An exposed strand edge beside a partly nonpolar helix poses a double chemical problem: a binder must satisfy backbone hydrogen bonds along one while covering greasy side chains, and accommodating nearby charges, on the other. Such was the site on this target, a phage ABA sandwich domain-containing protein from Geobacteraceae. The structures and binding effects described here may be plausible, but all were computed and none was measured.

Target sequence: MGIYTHKALDLLEKHQLDAAIAEKFLGWKLEDDPEKSSCKRWFDENGKPTKYGTGCGMKLFHPSEDLNIAFPEIIERLKESNLTITCTVACDIYTCGIYNDKQREMAHWYDETLGVAICKAALKLLIRKAKKESPQ

Starting binder, an 85-residue miniprotein: KKFSREERKRFYRELSNALERLADKNPGLIVTLKFKIRKDRIILQIEIHNPGSDSERKRYFVLDLYDSNFEEFEEFLEEIEEEYE

In silico complex, binder last:
């Protein structure tokens, strides 16, 4: 689907940001739950069901609003990457920076919540990697 | 002792809850989390300081998320919350 620009990232509402993390960053797909026909479930990149869905007793996937989701699902996804992720909370401003092994900034975002800052920084990293791999 | 996948999830939950409590009670506090992600581990460095305090004391903690003592982390958090309550 469409490639996110930095300007488009800035305009995403939280539910759009959450879906973008699941779909683009994690490679998940939202599909009908085979056991609860009125509800949808997130399936991971291998097609296996996650614990997340749109209701019906499933947990909502909202890393932009819940660090209990953002930390394990985003930070752990980057393991083995030689990246450094720096999160700073100061004066009600939350910052997330992602740096490579030469300490160069690959992505940076700030917001009024840390979850949003992490999510947008992660998507910005993905956009940067896509541009580098397709320089033409 | 090496953290299992489930222990790392619990660690993240405790970290996020502690951050929320600290931020709610201490708007002037500066907290920096640095996740150094490497091939076989994640090293977390935590720095906490209150620039508005005359002491300007910084508290610093380092742990390997794959090989850490959970008790030491919990003690650090308790000390911080008592210090800045």
């Amino acid at each position: 689907m469409g490639i996110y620009t930095h300007k488009a990232l800035d305009l995403l509402e939280k539910h759009q940001l959450d879906a973008a993390i699941a779909e683009k960053f994690l490679g998940w797909k939202l599909e009908d739950d085979p056991e609860k026909s009125s509800c949808k479930r997130w399936f991971d990149e291998n097609g296996k069901p996650t614990k997340y869905g749109t209701g019906c007793g499933m947990k909502l996937f909202h890393p932009s609003e819940d660090l209990n989701i953002a930390f394990p699902e985003i930070i752990e996804r980057l393991k083995e990457s030689n990246l450094t992720i720096t999160c700073t909370v100061a004066c009600d401003i939350y910052t997330c920076g992602i740096y490579n092994d030469k300490q160069r900034e690959m992505a940076h975002w700030y917001d009024e919540t840390l979850g949003v800052a992490i999510c947008k920084a992660a998507l910005k990293l993905l956009i940067r990697k896509a541009k580098k791999e397709s320089p033409q | 002792k090496k953290f299992s996948r489930e222990e790392r999830k619990r660690f993240y939950r405790e970290l996020s809850n502690a951050l929320e409590r600290l931020a709610d009670k201490n708007p002037g506090l500066i907290v920096t989390l640095k996740f150094k992600i490497r091939k076989d581990r994640i090293i977390l460095q935590i720095e906490i300081h209150n620039p508005g305090s005359d002491s300007e004391r910084k508290r610093y903690f380092v742990l390997d998320l794959y090989d850490s003592n959970f008790e030491e982390f919990e003690e650090f958090l308790e000390e911080i919350e008592e210090e800045y309550e």

In the starting model, the binder's first helix lay against target L67, N68, F71, P72 and E76, while its first strand paired with the target's backbone from N82 to V89. Each step made a few swaps in the incumbent, the best design up to that point.

## Step 1: Positions 31 and 32

The predicted effect of V31->I and T32->S was better engagement than the starting design achieved. Binder I31 kept the backbone hydrogen bond to target V89 and added side-chain contact with it, while S32, like the threonine before it, only brushed target T86, C87 and T88. Isoleucine suits a strand and offers one more carbon than valine to a nonpolar neighbour, which may explain the gain, although neither swap was tested alone. This design became the incumbent.

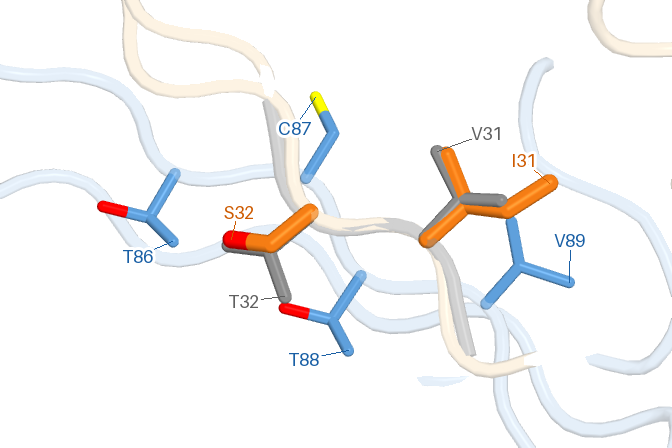
V31->I and T32->S beside target T86, C87, T88 and V89, with old side chains gray, new ones orange and target residues blue. Dashes in these pictures mark polar contacts in a single prediction; the text counts only contacts that most of the models share.

## Step 2: Positions 12 and 20

When Y12->M and E20->M were introduced, predicted binding declined. Binder Y12 had covered target F71 and P72 and hydrogen-bonded to E76. Methionine kept the nonpolar contacts and reached target I75, but had no hydroxyl for that bond. Binder M20 found a new contact with target L67, so a wider nonpolar footprint did not by itself make a better design.

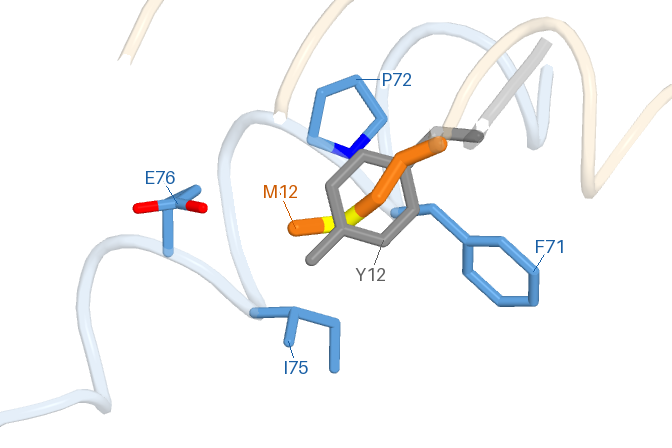
Y12->M with target F71, P72, I75 and E76.

## Step 3: Positions 32 and 35

With S32->D and F35->H, the binder's modelled hold loosened greatly. Binder D32 gained a hydrogen bond to target T88, and H35 retained the phenylalanine's contacts with target F71 and I75 and its backbone bond to I85. The likely cost was chemical: a polar imidazole now sat among nonpolar side chains, and aspartate is a poor strand former. Binder R5 also came near the like-charged target R77.

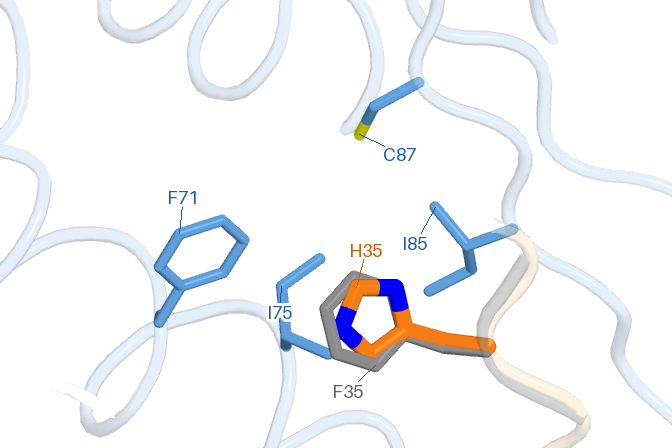
F35->H among target F71, I75, I85 and C87.

## Step 4: Positions 8 and 12

For R8->K and Y12->M, the predicted outcome was a large loss of affinity. Lysine preserved the charge of binder R8 but not its salt bridge to target E76, and merely grazed N68. Binder M12 lay against target L67 and F71, away from P72 and E76, and binder R5 lost its bridge to target E73. Removing two partners of E76 at once may have let the helix slip.

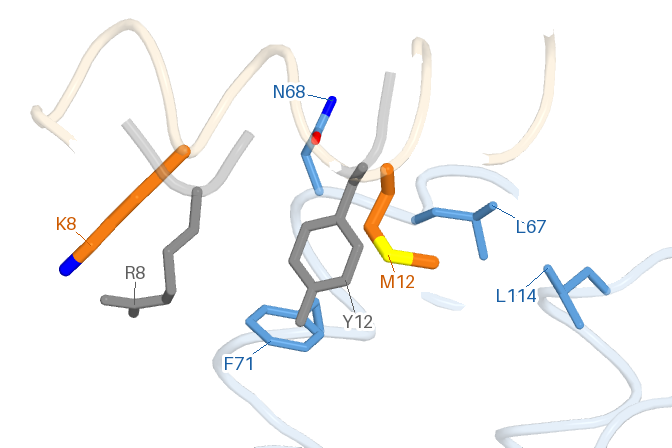
R8->K and Y12->M near target L67, N68, F71 and L114, with the old binder laid onto the new pose.

## Step 5: Positions 29 and 39

Carrying L29->R and K39->H, the binder was predicted to bind far worse than the incumbent. Both positions were in loops at the margins: residue 29 skimmed target V89 and A90 before and after, and residue 39 lost only a faint touch on target E80 and N82. Farther off, binder Y12 lost packing against target E76, and binder S16 its hydrogen bond to target N68. The local contacts did not explain so large a loss.

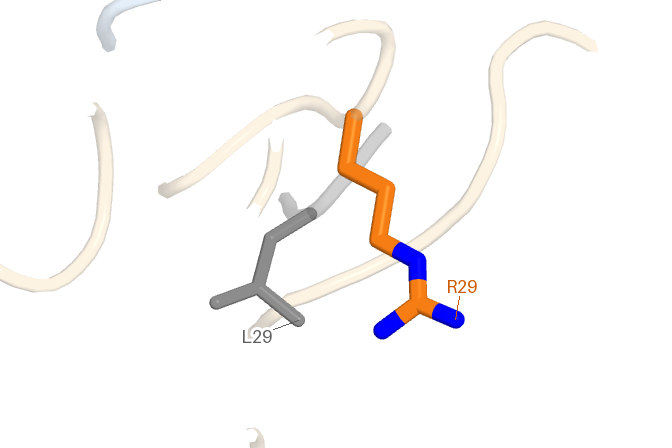
L29->R, with the old binder laid onto the new pose and no target residue close enough to be drawn.

## Step 6: Positions 12, 13 and 16

Following Y12->F, R13->K and S16->Q, the target was expected to be bound less well. Binder F12 lay against target L67 and F71, giving up P72 and E76. The longer Q16 bonded to the backbone of target L67 but lost serine's contacts with N68 and F71, while K13 stayed as marginal as the arginine had been. Binder I37 also lost a backbone bond to target N82, suggesting that the disturbance reached the strand.

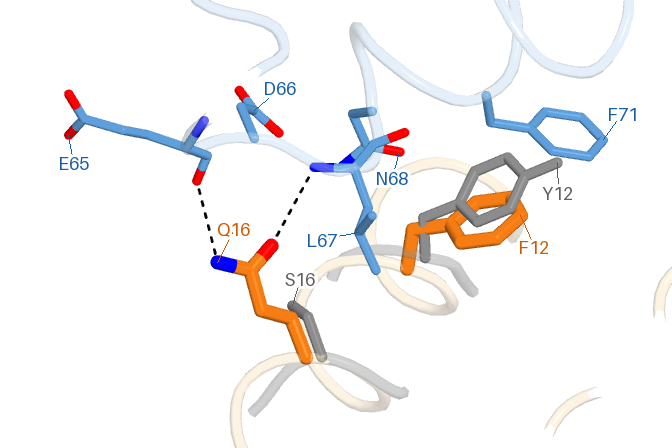
Y12->F and S16->Q near target E65, D66, L67, N68 and F71, with the old binder laid onto the new pose.

## Step 7: Positions 12 and 31

The computed effect of Y12->F and I31->V was sharply reduced engagement. Binder V31 still touched target V89 and kept its backbone bond, so little visibly changed there. Binder F12 again left target P72 and E76 for L67, and binder L15 lost contact with target F71. Without its hydroxyl, the ring seemed to favor a different seating of the helix.

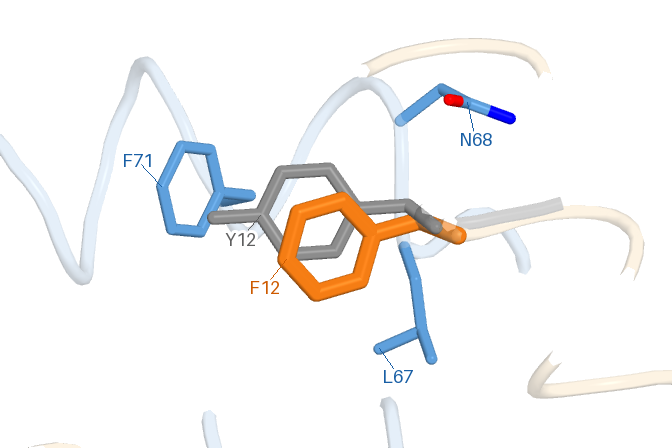
Y12->F near target L67, N68 and F71, with the old binder laid onto the new pose.

## Step 8: Positions 8, 37 and 66

When R8->Q, I37->V and Y66->L entered the incumbent, predicted binding declined steeply. Neutral Q8 could not form a salt bridge with target E76. Binder I37 had nestled against target L78, K79 and I85 and made backbone bonds to N82 and L83; the shorter valine retained only the K79 contact. Binder L66 lost a slight touch on the target. Either the missing bridge or the loosened strand end could have accounted for much of the loss.

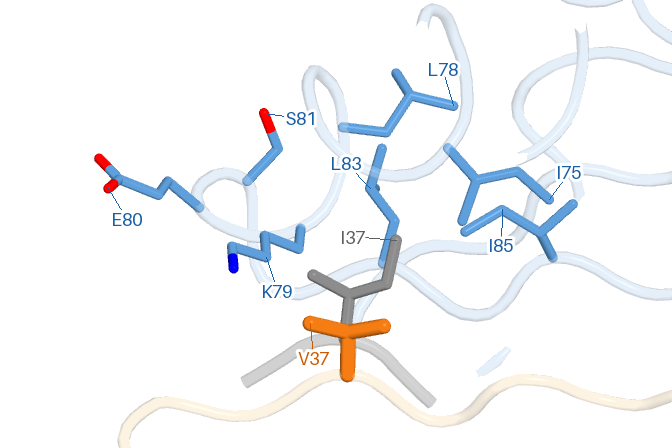
I37->V among target I75, L78, K79, E80, S81, L83 and I85.

## Step 9: Positions 12 and 39

With Y12->L and K39->P, the predicted hold was much looser. Binder L12 gave up the hydrogen bond to target E76 but fitted against the nonpolar F71, P72 and I75. Binder P39 only grazed target N82. Proline restricts the backbone and may have strained the loop just beyond the pairing strand, but the two effects could not be separated.

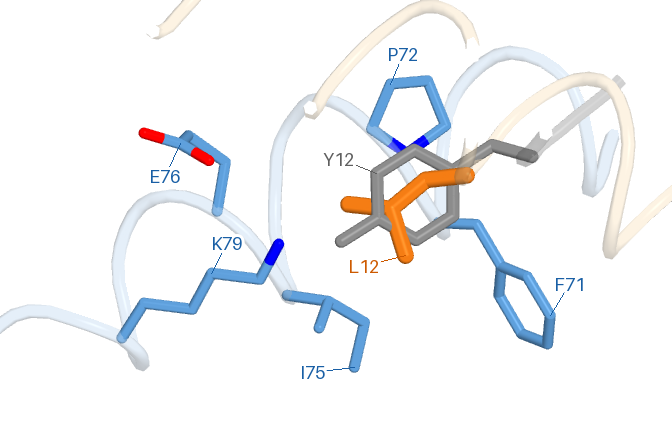
Y12->L with target F71, P72, I75, E76 and K79.

## Step 10: Positions 5, 16 and 39

For R5->M, S16->T and K39->R, the prediction was essentially no change in affinity, and the incumbent stayed. Binder M5 traded a salt bridge with target E73 for contact with P72 and E76. Binder T16 touched target L67 and N68 without serine's hydrogen bond, and R39 remained peripheral. The two lost polar interactions were apparently dispensable, or were offset by the new packing.

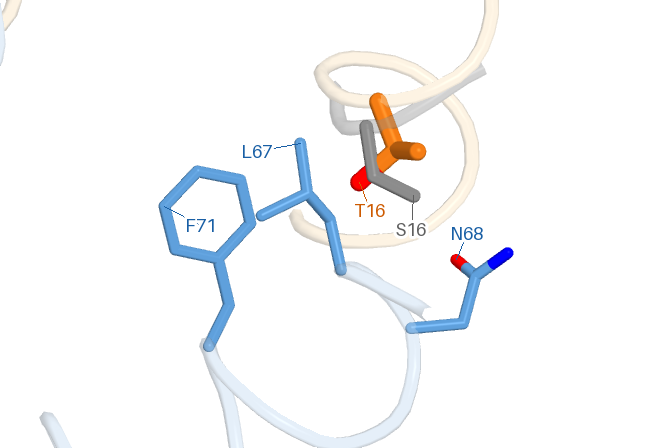
S16->T beside target L67, N68 and F71.

## Step 11: Positions 8, 29 and 66

Carrying R8->A, L29->G and Y66->H, the binder fared far worse in predicted binding. Alanine left binder position 8 without a target contact, removing the bridge to E76 once more. Binder G29 stayed at the fringe near target V89 and A90, where glycine may have made the loop too flexible, and binder H66 made no lasting contact. The backbone bond from binder I37 to target N82 also disappeared.

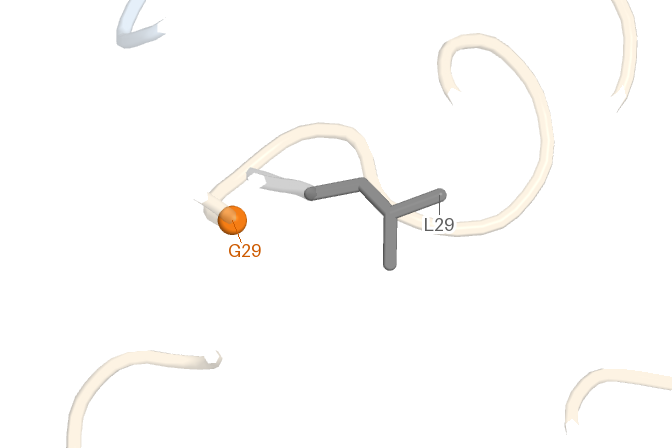
L29->G, with no target residue close enough to be drawn.

## Step 12: Positions 31, 32 and 42

Following I31->A, S32->T and I42->Y, the target was predicted to be held more weakly. Binder A31 kept the backbone bond to target V89 but lost the side-chain contact. Binder T32 changed little, and Y42, on the second strand, came to rest against target E76. The result was consistent with a need for nonpolar bulk at position 31, though the tyrosine might also have contributed.

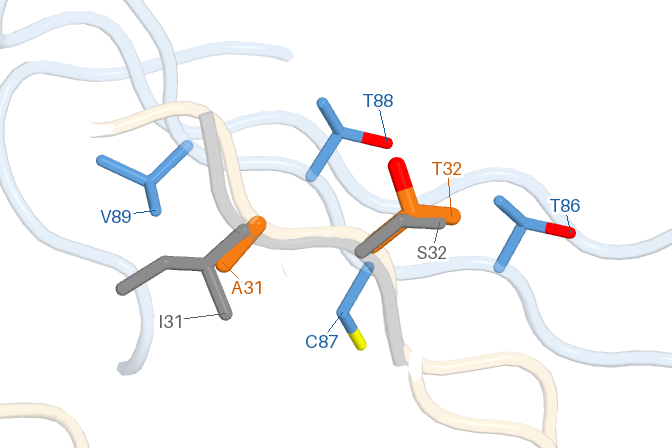
I31->A and S32->T along target T86, C87, T88 and V89.

## Step 13: Positions 12, 34 and 39

The modelled effect of Y12->L, K34->R and K39->P was reduced engagement. Binder L12 again covered target F71, P72 and I75, P39 stayed marginal, and R34 touched target T84 as lysine had. The loss was milder than in step 9, which differed only in lacking K34->R. Arginine therefore seemed helpful in this setting, perhaps indirectly, since binder K9 gained a salt bridge to target E73.

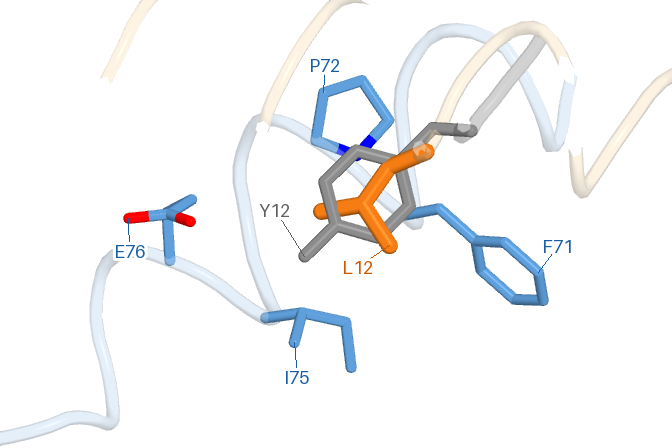
Y12->L against target F71, P72, I75 and E76.

## Step 14: Positions 5, 16 and 32

When R5->S, S16->A and S32->T were introduced, predicted binding improved. Binder S5 hydrogen-bonded to target E76, while binder K9 took over the bridge to target E73 and moved away from the like-charged K51. Binder A16 lost serine's hydrogen bond but fitted against target L67, N68 and F71, plausibly because a small, helix-favoring side chain allowed close approach. Binder T32, restoring the starting residue, still only brushed the target strand. All three swaps passed into the new incumbent.

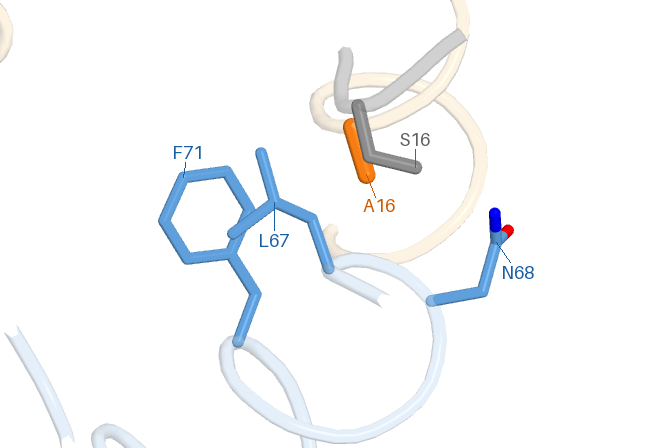
S16->A facing target L67, N68 and F71.

## Step 15: Positions 12, 16 and 37

With Y12->F, A16->L and I37->M, the computed hold weakened markedly. Binder F12 retained only target F71, and the bulkier L16 only target L67. Binder M37 reached target I75 but lost the backbone bond to N82. The links from binder S5 and K9 to target E76 and E73 also broke, as might happen if leucine had propped the helix away.

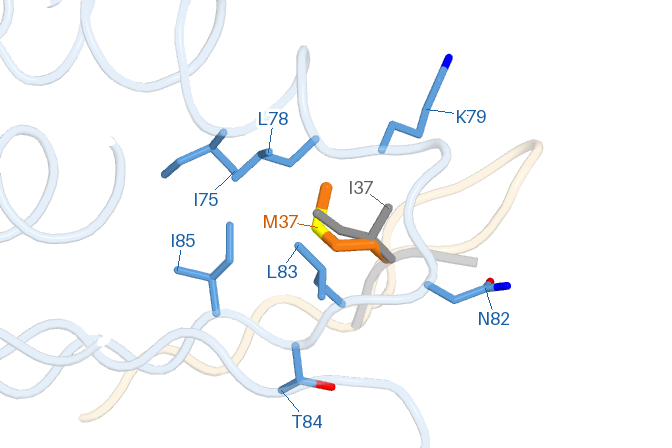
I37->M among target I75, L78, K79, N82, L83, T84 and I85.

## Step 16: Positions 12, 15 and 34

For Y12->L, L15->V and K34->R, the predicted outcome was a gain of affinity, and the design became the incumbent. Binder L12 covered target F71, P72 and I75, and V15 kept contact with F71. Binder R34 left target T84 and only skimmed I85 and T86. Elsewhere, binder F35 regained target F71, and binder T32 bonded to target T88.

The tyrosine's hydrogen bond to E76 was thus not essential. Leucine had appeared in two losing designs, but both contained P39 and lacked S5, V15 and A16. The proline may have been at fault there, or leucine may have needed these new neighbours.

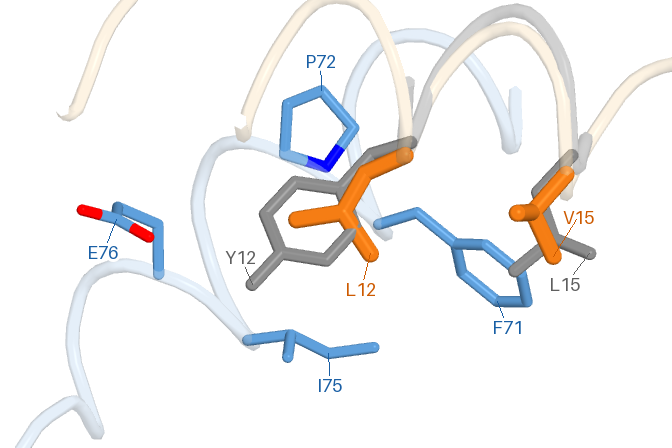
Y12->L and L15->V with target F71, P72, I75 and E76.

## Step 17: Positions 17, 51 and 58

Carrying N17->S, P51->A and K58->V, the binder was expected to bind much like the incumbent, which was retained. Serine preserved the hydrogen bond from binder position 17 to target N68, suggesting that either small polar side chain would serve. Binder positions 51 and 58 lay in loops outside the interface.

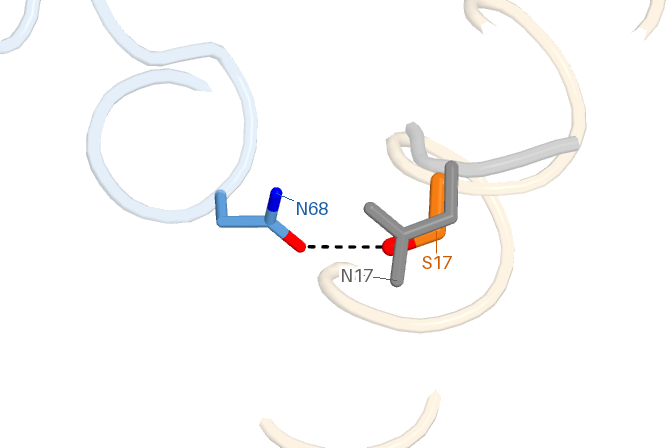
N17->S beside target N68.

## Step 18: Positions 4 and 30

Following S4->N and I30->V, the target was predicted to be bound about as well as before, and the swaps were not kept. Binder position 4 had no lasting target contact with either residue. Binder V30 still met target A90, so isoleucine's extra carbon appeared unnecessary there.

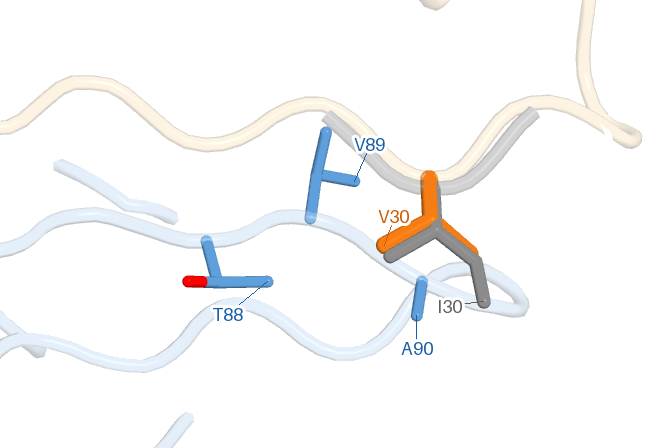
I30->V near target T88, V89 and A90.

## What the target asked of a binder

The best design was that of step 16, with a confidently modelled interface and far better predicted binding than the start. Its net swaps were R5->S, Y12->L, L15->V, S16->A, V31->I and K34->R.

Final sequence: KKFSSEERKRFLREVANALERLADKNPGLIITLRFKIRKDRIILQIEIHNPGSDSERKRYFVLDLYDSNFEEFEEFLEEIEEEYE

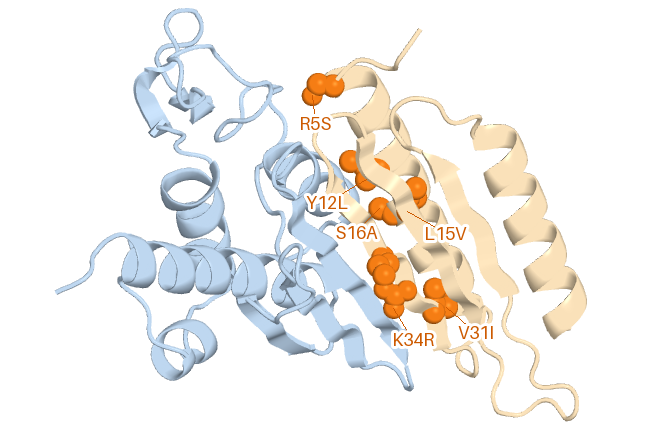
The final complex, with the target pale blue, the binder pale orange and side chains that differ from the start shown as orange spheres.

Because swaps came in groups, preferences at single positions remained inferences. Along the binder's strand, the predictions favored backbone pairing at positions 31, 33, 35 and 37, with isoleucine at 31 against target V89, phenylalanine at 35 against F71, I75 and I85, and isoleucine at 37 against L78 and I85. On the binder's helix, they favored compact nonpolar residues around target F71: leucine at 12, valine at 15 and alanine at 16. Polar partners bordered this patch, with binder R8 and S5 meeting target E76, binder K9 meeting target E73, and a small hydrogen-bonding residue at 17 meeting target N68.

The changes to avoid were those seen only in designs with weaker predicted binding: replacing binder R8 or I37, shrinking I31, making position 35 polar, placing phenylalanine or methionine at 12, enlarging 16 to glutamine or leucine, and putting arginine or glycine at 29 or proline or histidine at 39.